Designing a nanobody against a Devosia antibiotic biosynthesis monooxygenase

The target is an antibiotic biosynthesis monooxygenase from Devosia sp., or possibly one domain of it: MSLEPVTIIARIAPKAGRTSQLREVLVAMVAPTNREAGCVVYNLHEHPGEDGPTYSFYEVWLSQAALDEHMKTAHVQGFIDRLEELVEGEIEIERIRLLNDN

The starting nanobody, numbered sequentially along its chain, is: EVQLVESGGGLVQTGDSLRLSCAASGSLLGYKLMAWFRQAPGKQRELVARVHRDGSTAYADFAKVRFTISRDTAKQTVYLQMSSLRPEDTAVYYCAVFKRERLYWGQGTQVTVSS

Here is the predicted structure of the unmutated complex.
Amino acid sequence: MSLEPVTIIARIAPKAGRTSQLREVLVAMVAPTNREAGCVVYNLHEHPGEDGPTYSFYEVWLSQAALDEHMKTAHVQGFIDRLEELVEGEIEIERIRLLNDN
Amino acid sequence: EVQLVESGGGLVQTGDSLRLSCAASGSLLGYKLMAWFRQAPGKQRELVARVHRDGSTAYADFAKVRFTISRDTAKQTVYLQMSSLRPEDTAVYYCAVFKRERLYWGQGTQVTVSS
């Protein structure tokens, strides 16, 4: 069992015509996620683009177990239930590691 | 460098209260998050409670009612107030701080709760 923090970037693109609905669902997850004990950072960003905005989360979790618990929450499960309605393609998730020491 | 020293552990009886302290070498506001973890014999280390730099707190389910995390930024100290202690709270309790995507750990302090 690793107690190493987990840092991820999740990228989410809305389906055509669903941008405002997706944005509302993503924004609604921010407050309850920040109340999770294992959440260190949960930042939602809007990325402008020629075909409309896309979204990303920069997330830091205290451990993999914390991230696993996040995935089980009602707020995340509610979003998952609407992925096919709101999201174009799949959510792109990358694990990243900070390299600088300062 | 990050240095953390826990204190306040010991042998207590069921129902007792205990306050753990964690003294940090640097300013607490320089850490994004400060937390207490615990590790019972034969079990994985688990989060107990944490406080963010902005002062907000959160707790594991087992701790929500009986434990309180707090801090004194003037003394660079984080506390865990534990009440109504039970034998299943027996564990080594670790202080941790989060800085630049890394956790830094103290040495731990033993809490033993007898029936």

All structures and effects described here are computed, and none is measured by experiment.

Once R102->K is in the binder's CDR3, predicted affinity is about the same. The arginine forms a salt bridge with the target's D101, whereas the lysine gives that up and only grazes the target's P5. The binder's R100 meanwhile settles against D101, so the salt bridge appears either dispensable or easily compensated. The starting design remains the template, the best design so far and the one that receives the next edit.

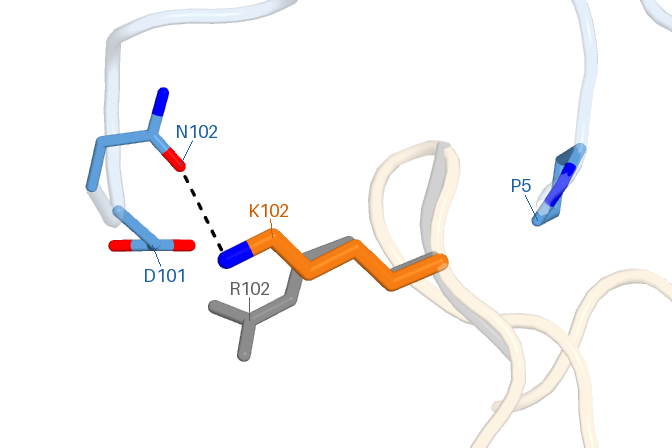
R102->K beside the target's P5, D101 and N102, with the old side chain in gray, the new one in orange and target residues in blue. Throughout, dashed lines are the polar contacts of just the one model drawn; the description keeps to bonds found in a majority of the models.

With L103->E, the binder is predicted to hold the target far less firmly. This CDR3 leucine lies against the target's P5 and L62, both nonpolar. The mutant cannot be placed reliably, so its contacts are unknown, but a carboxylate there would probably shed water without finding a partner. The template keeps its leucine.

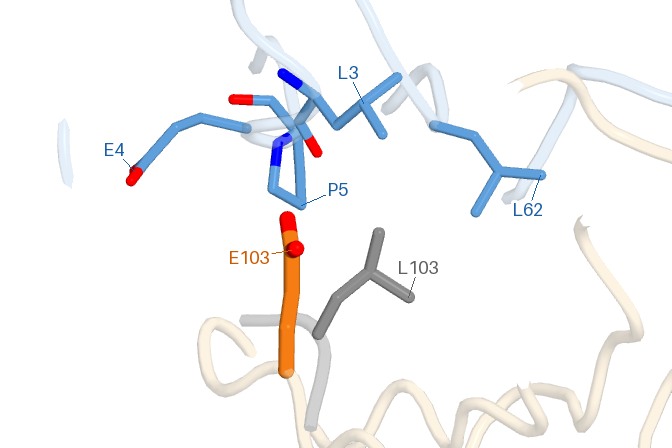
L103->E laid onto the earlier design's pose, with the target's L3, E4, P5 and L62.

The next mutant carries A58->V in CDR2, and the predicted outcome is a decline in binding. The binder's alanine touches the target's A37, and with valine there is no trustworthy pose. A contact between such small side chains may leave little room for a branched one, so A58 stays.

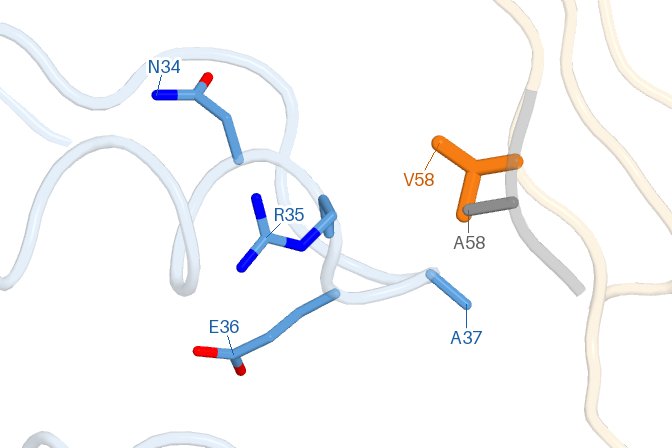
A58->V with the target's N34, R35, E36 and A37.

Set L33->V, R50->L and Y59->L together against the template, and the predicted advantage goes to the template by a wide margin. In CDR1, L33 rests on the target's V40 and L62. In CDR2, R50 hydrogen-bonds to the backbone of the target's N34, E36 and A37, while Y59 only brushes A37. Valine has less reach than leucine, and a leucine side chain cannot donate arginine's hydrogen bonds. Either could matter, but with combined edits and no dependable pose I cannot divide the blame. None is kept.

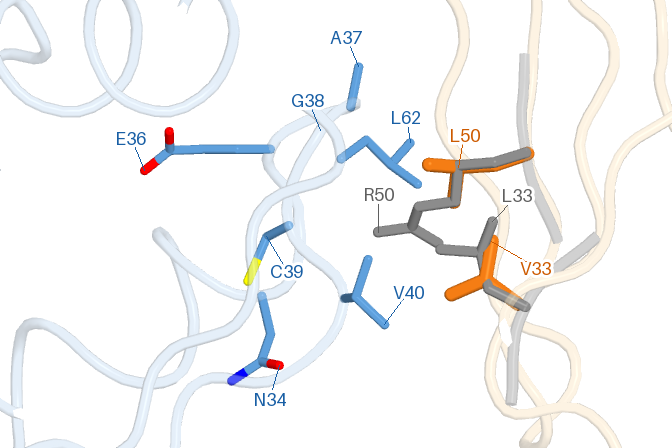
R50->L and L33->V with the target's N34, E36 through V40, and L62.

What E101->I produces is weaker predicted binding. The CDR3 glutamate hydrogen-bonds to the target's T7 and Y58 and to the backbone of its L98, and also lies against T7 and L98. The mutant's placement is uncertain, but isoleucine can offer only nonpolar contact, which presumably leaves those polar groups unsatisfied. E101 is retained.

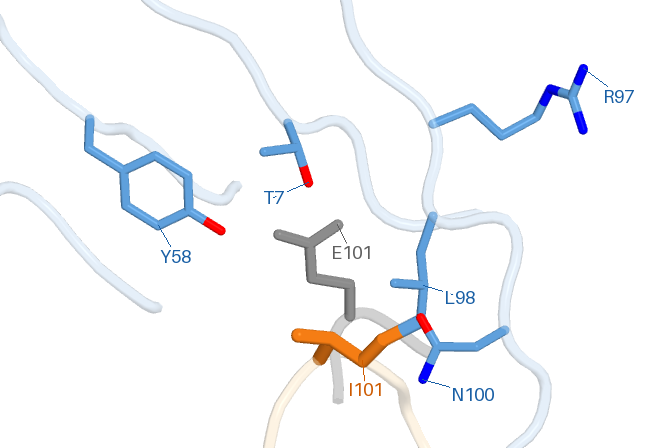
E101->I with the target's T7, Y58, R97, L98 and N100.

I'd call A58->E a heavy loser for predicted binding, and it is dropped. As with valine, the alanine's contact with the target's A37 gives way to a complex that cannot be modelled with confidence. Both replacements are larger, which fits a shortage of space. Glutamate may fare worse because it also brings a charge close to the target's E36 and the loop's backbone carbonyls.

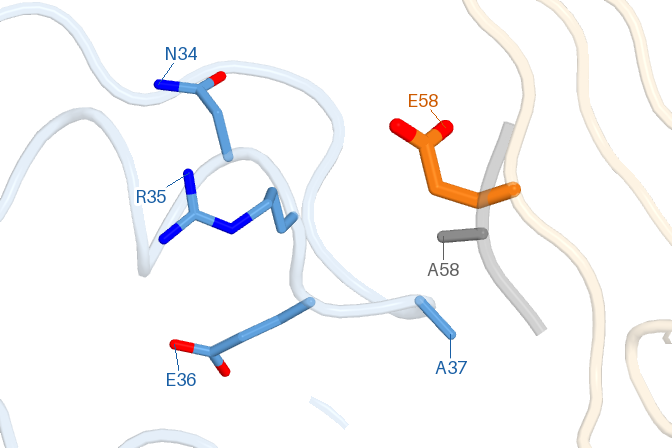
A58->E with the target's N34, R35, E36 and A37.

Once R50->V, F98->L and L103->G are all in the sequence, predicted affinity is far lower. The binder's F98, in CDR3, covers the target's P5, V40 and V60, next to where L103 meets P5 and L62. The edits shrink the ring, delete the leucine side chain and remove R50's hydrogen-bond donors. No convincing pose emerges and no one edit can be singled out, so the template is unchanged.

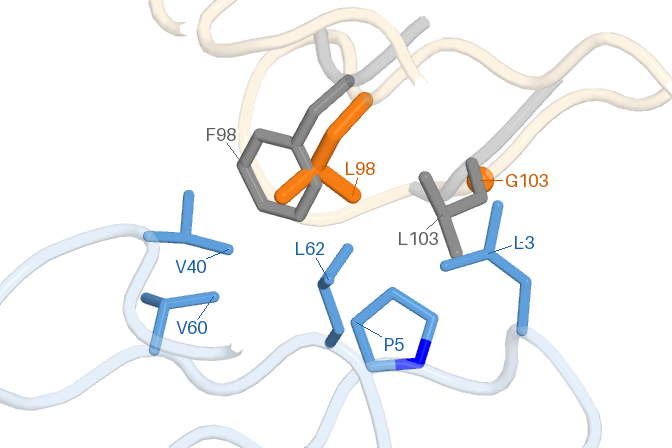
F98->L and L103->G with the target's L3, P5, V40, V60 and L62.

With K32->L, the binder is predicted to hold the target more firmly. The CDR1 lysine lies along the target's V40 and V41, while the leucine touches only V40. The contacts alone do not explain the gain, though an uncharged side chain may be easier to bury beside valine. This mutant becomes the template.

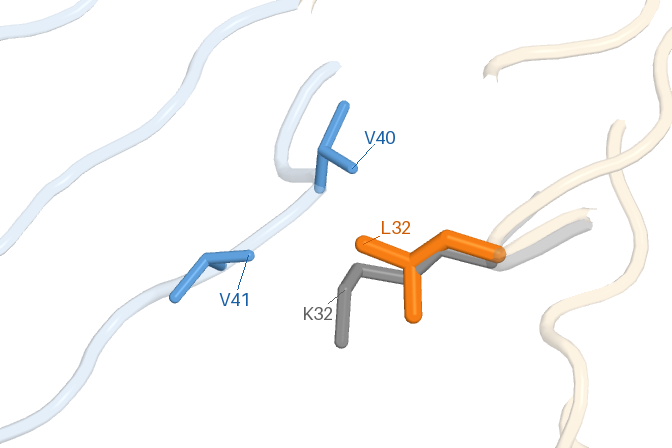
K32->L with the target's V40 and V41.

Another edit is made in CDR2, H52->F, and predicted binding is essentially unchanged. Histidine hydrogen-bonds to the backbone of the target's V40, and phenylalanine leans against that residue instead. The binder's framework F37 picks up the target's L62, while R50 loses its bond to the target's E36 backbone and E101 its bond to the L98 backbone. Nonpolar gains seem to offset polar losses, and the template keeps H52.

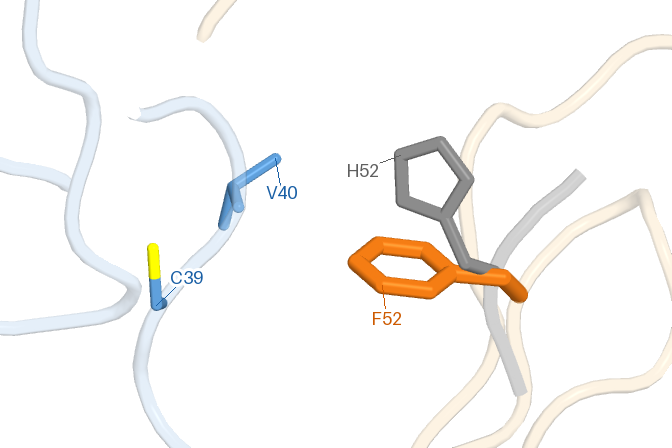
H52->F with the target's C39 and V40.

L29->F, H52->F and L103->N, taken together against the template, leave the template ahead in predicted binding. Position 29 in CDR1 makes no lasting contact with either side chain, and F52 again trades a hydrogen bond for packing at the target's V40. N103 still touches the target's P5 and bonds to the backbone of L3 and L62, but the leucine's packing with L62 is gone, and the binder's F98 now reaches that residue. R50 and E101 also lose backbone bonds. Since H52->F alone is neutral, I suspect the polar residue at 103, although L29->F or the combination could be responsible. The mutant is set aside.

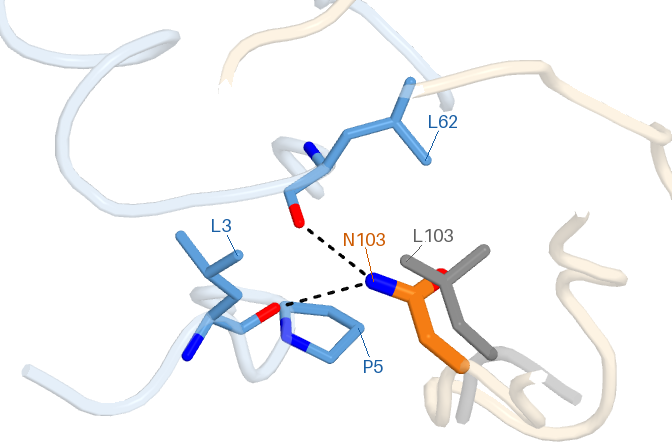
L103->N with the target's L3, P5 and L62.

What L32->K, H52->F and R100->Y produce together is tighter predicted binding. The restored lysine touches the target's V40 as the leucine does, and F52 lies against V40 in place of histidine's hydrogen bond. In CDR3, the template's R100 only skims the target's L98, D101 and N102, whereas the tyrosine rests properly on N102. The gain comes even though R50 loses its bonds to the target's N34 and E36 backbone, and E101 its bond to the L98 backbone. It is tempting to credit the tyrosine, but this mutant does not isolate it. All three edits enter the template.

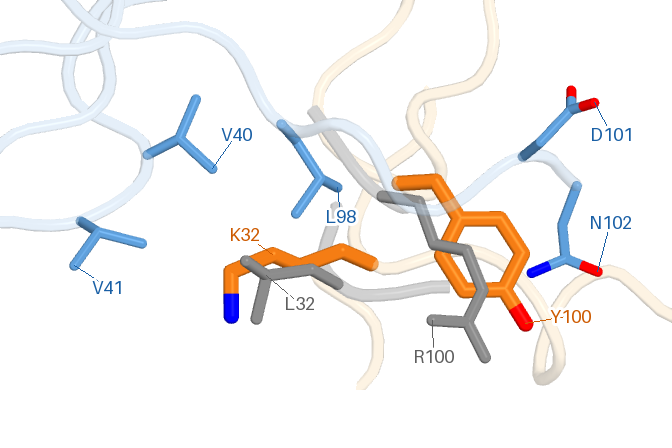
R100->Y and L32->K with the target's V40, V41, L98, D101 and N102.

I'd call S56->D a winner for predicted binding, and it too joins the template. Neither serine nor aspartate at this CDR2 position makes a steady contact with the target. The only new contact is elsewhere, between the binder's Y100 and the target's L98. An effect on loop shape or overall charge is possible, but the contacts do not settle the cause.

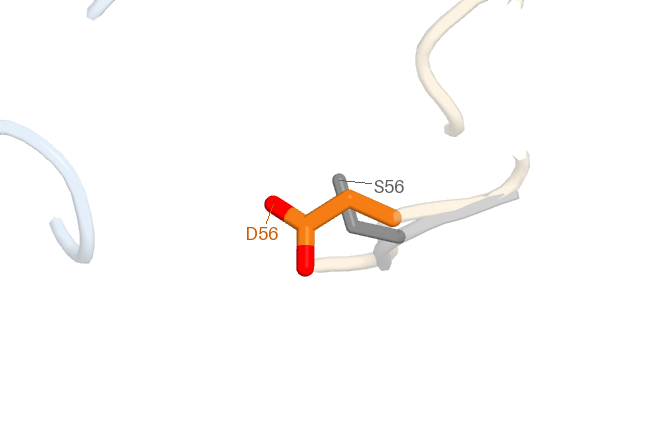
S56->D, with no target residue close enough to be drawn.

Once E101->Y is in the sequence, predicted affinity is lower. Tyrosine keeps a hydrogen bond to the target's Y58 and lies against Y58, V60 and L98, but loses the glutamate's bond and packing with T7. The binder's F98 also lets go of the target's L62, and Y100 of L98, although R50 gains contact with A37 and recovers its bond to the N34 backbone. Taken with isoleucine, this suggests the site prefers a slim polar group that can engage both T7 and Y58. The glutamate stays.

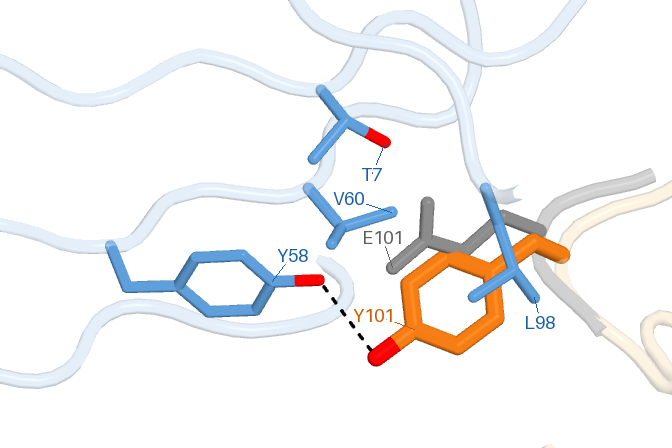
E101->Y with the target's T7, Y58, V60 and L98.

With Y100->S, the binder is predicted to hold the target about as firmly. Tyrosine lies across the target's L98, D101 and N102, and serine hardly reaches them. That packing therefore seems to be worth little in this template, a reason for caution about crediting the ring with the earlier gain. With nothing won, Y100 remains.

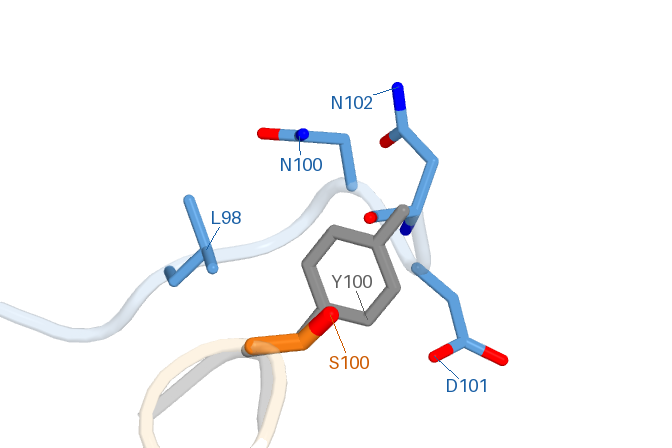
Y100->S with the target's L98, N100, D101 and N102.

The edit F98->V is made next, and the predicted outcome is a steep decline. Phenylalanine spans the target's P5, V40, V60 and L62, while valine makes only glancing contact with V40 and L62. New contacts from the binder's K32, F37 and R50, to the target's V41, L3 and N34 backbone respectively, do not make up for it. Valine is hydrophobic too, so what the patch probably needs is the ring's size and reach. F98 is kept.

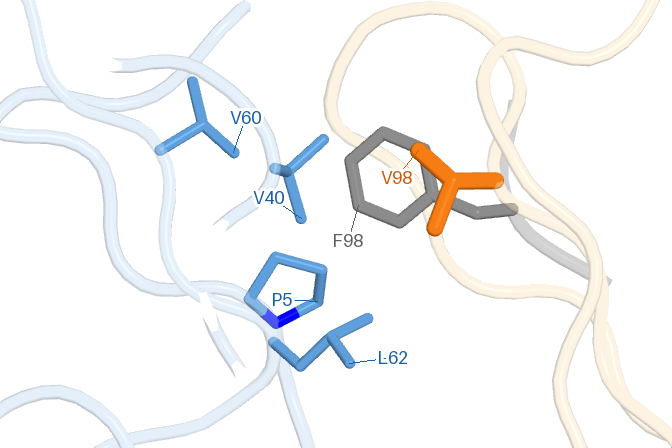
F98->V with the target's P5, V40, V60 and L62.

Comparing Y100->V with the template, the predicted advantage lies with the template. Valine keeps contact with the target's L98 but loses D101 and N102, and the target's L62 passes from the binder's F98 to F37. Because serine gives up similar contacts at no clear cost, lost packing at 100 is a poor explanation. The branched valine may instead disturb CDR3 and shift F98. The edit is not taken.

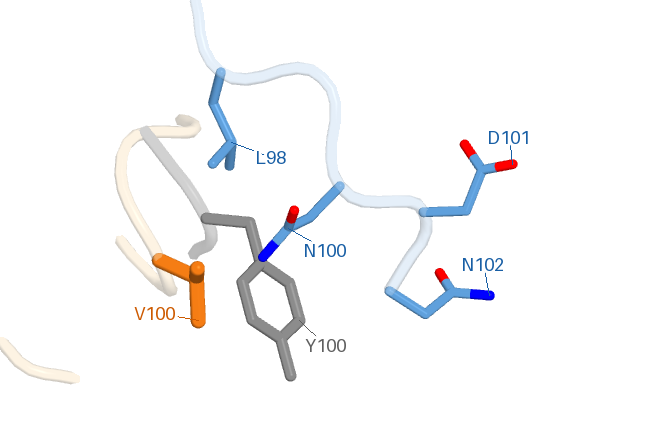
Y100->V with the target's L98, N100, D101 and N102.

The best design overall differs from the start by H52->F, S56->D and R100->Y. It is predicted to bind far better than the start, with moderate confidence in the modelled interface, and its sequence is: EVQLVESGGGLVQTGDSLRLSCAASGSLLGYKLMAWFRQAPGKQRELVARVFRDGDTAYADFAKVRFTISRDTAKQTVYLQMSSLRPEDTAVYYCAVFKYERLYWGQGTQVTVSS

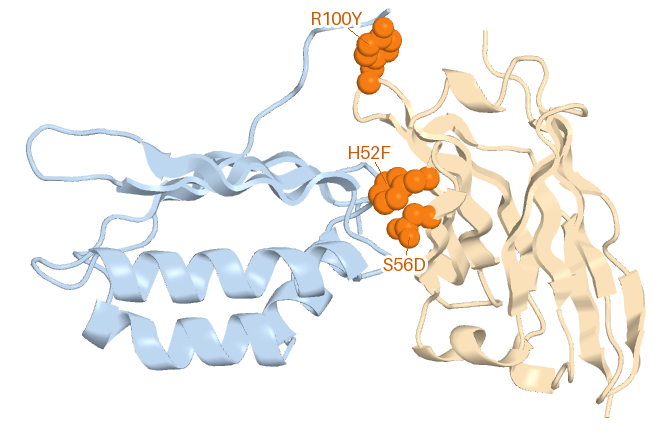
The whole final complex, with the target in pale blue, the binder in pale orange and the side chains that differ from the start as orange spheres.

For this target, the predictions favor thorough nonpolar cover of its P5, V40, V60 and L62. The binder supplies that with a large aromatic at 98 and leucine at 103, supported by L33 and the framework's L47. Valine at 98 and a negative charge at 103 are the clearest things to avoid there. The target's T7 and Y58 are best served by glutamate at binder position 101, rather than isoleucine or tyrosine. Its A37 calls for a side chain as small as alanine at binder position 58. The R50 bond to the A37 backbone also seems worth keeping, though that arginine is only ever replaced alongside other edits.

The predictions allow more freedom elsewhere on the binder. Beside the target's V40, position 52 takes histidine or phenylalanine, and position 32 does better with leucine as a lone edit, although the best design has lysine. Position 102 accepts arginine or lysine, and position 100 accepts tyrosine or serine but does worse with valine. Aspartate is favored over serine at 56, even though it makes no steady contact with the target.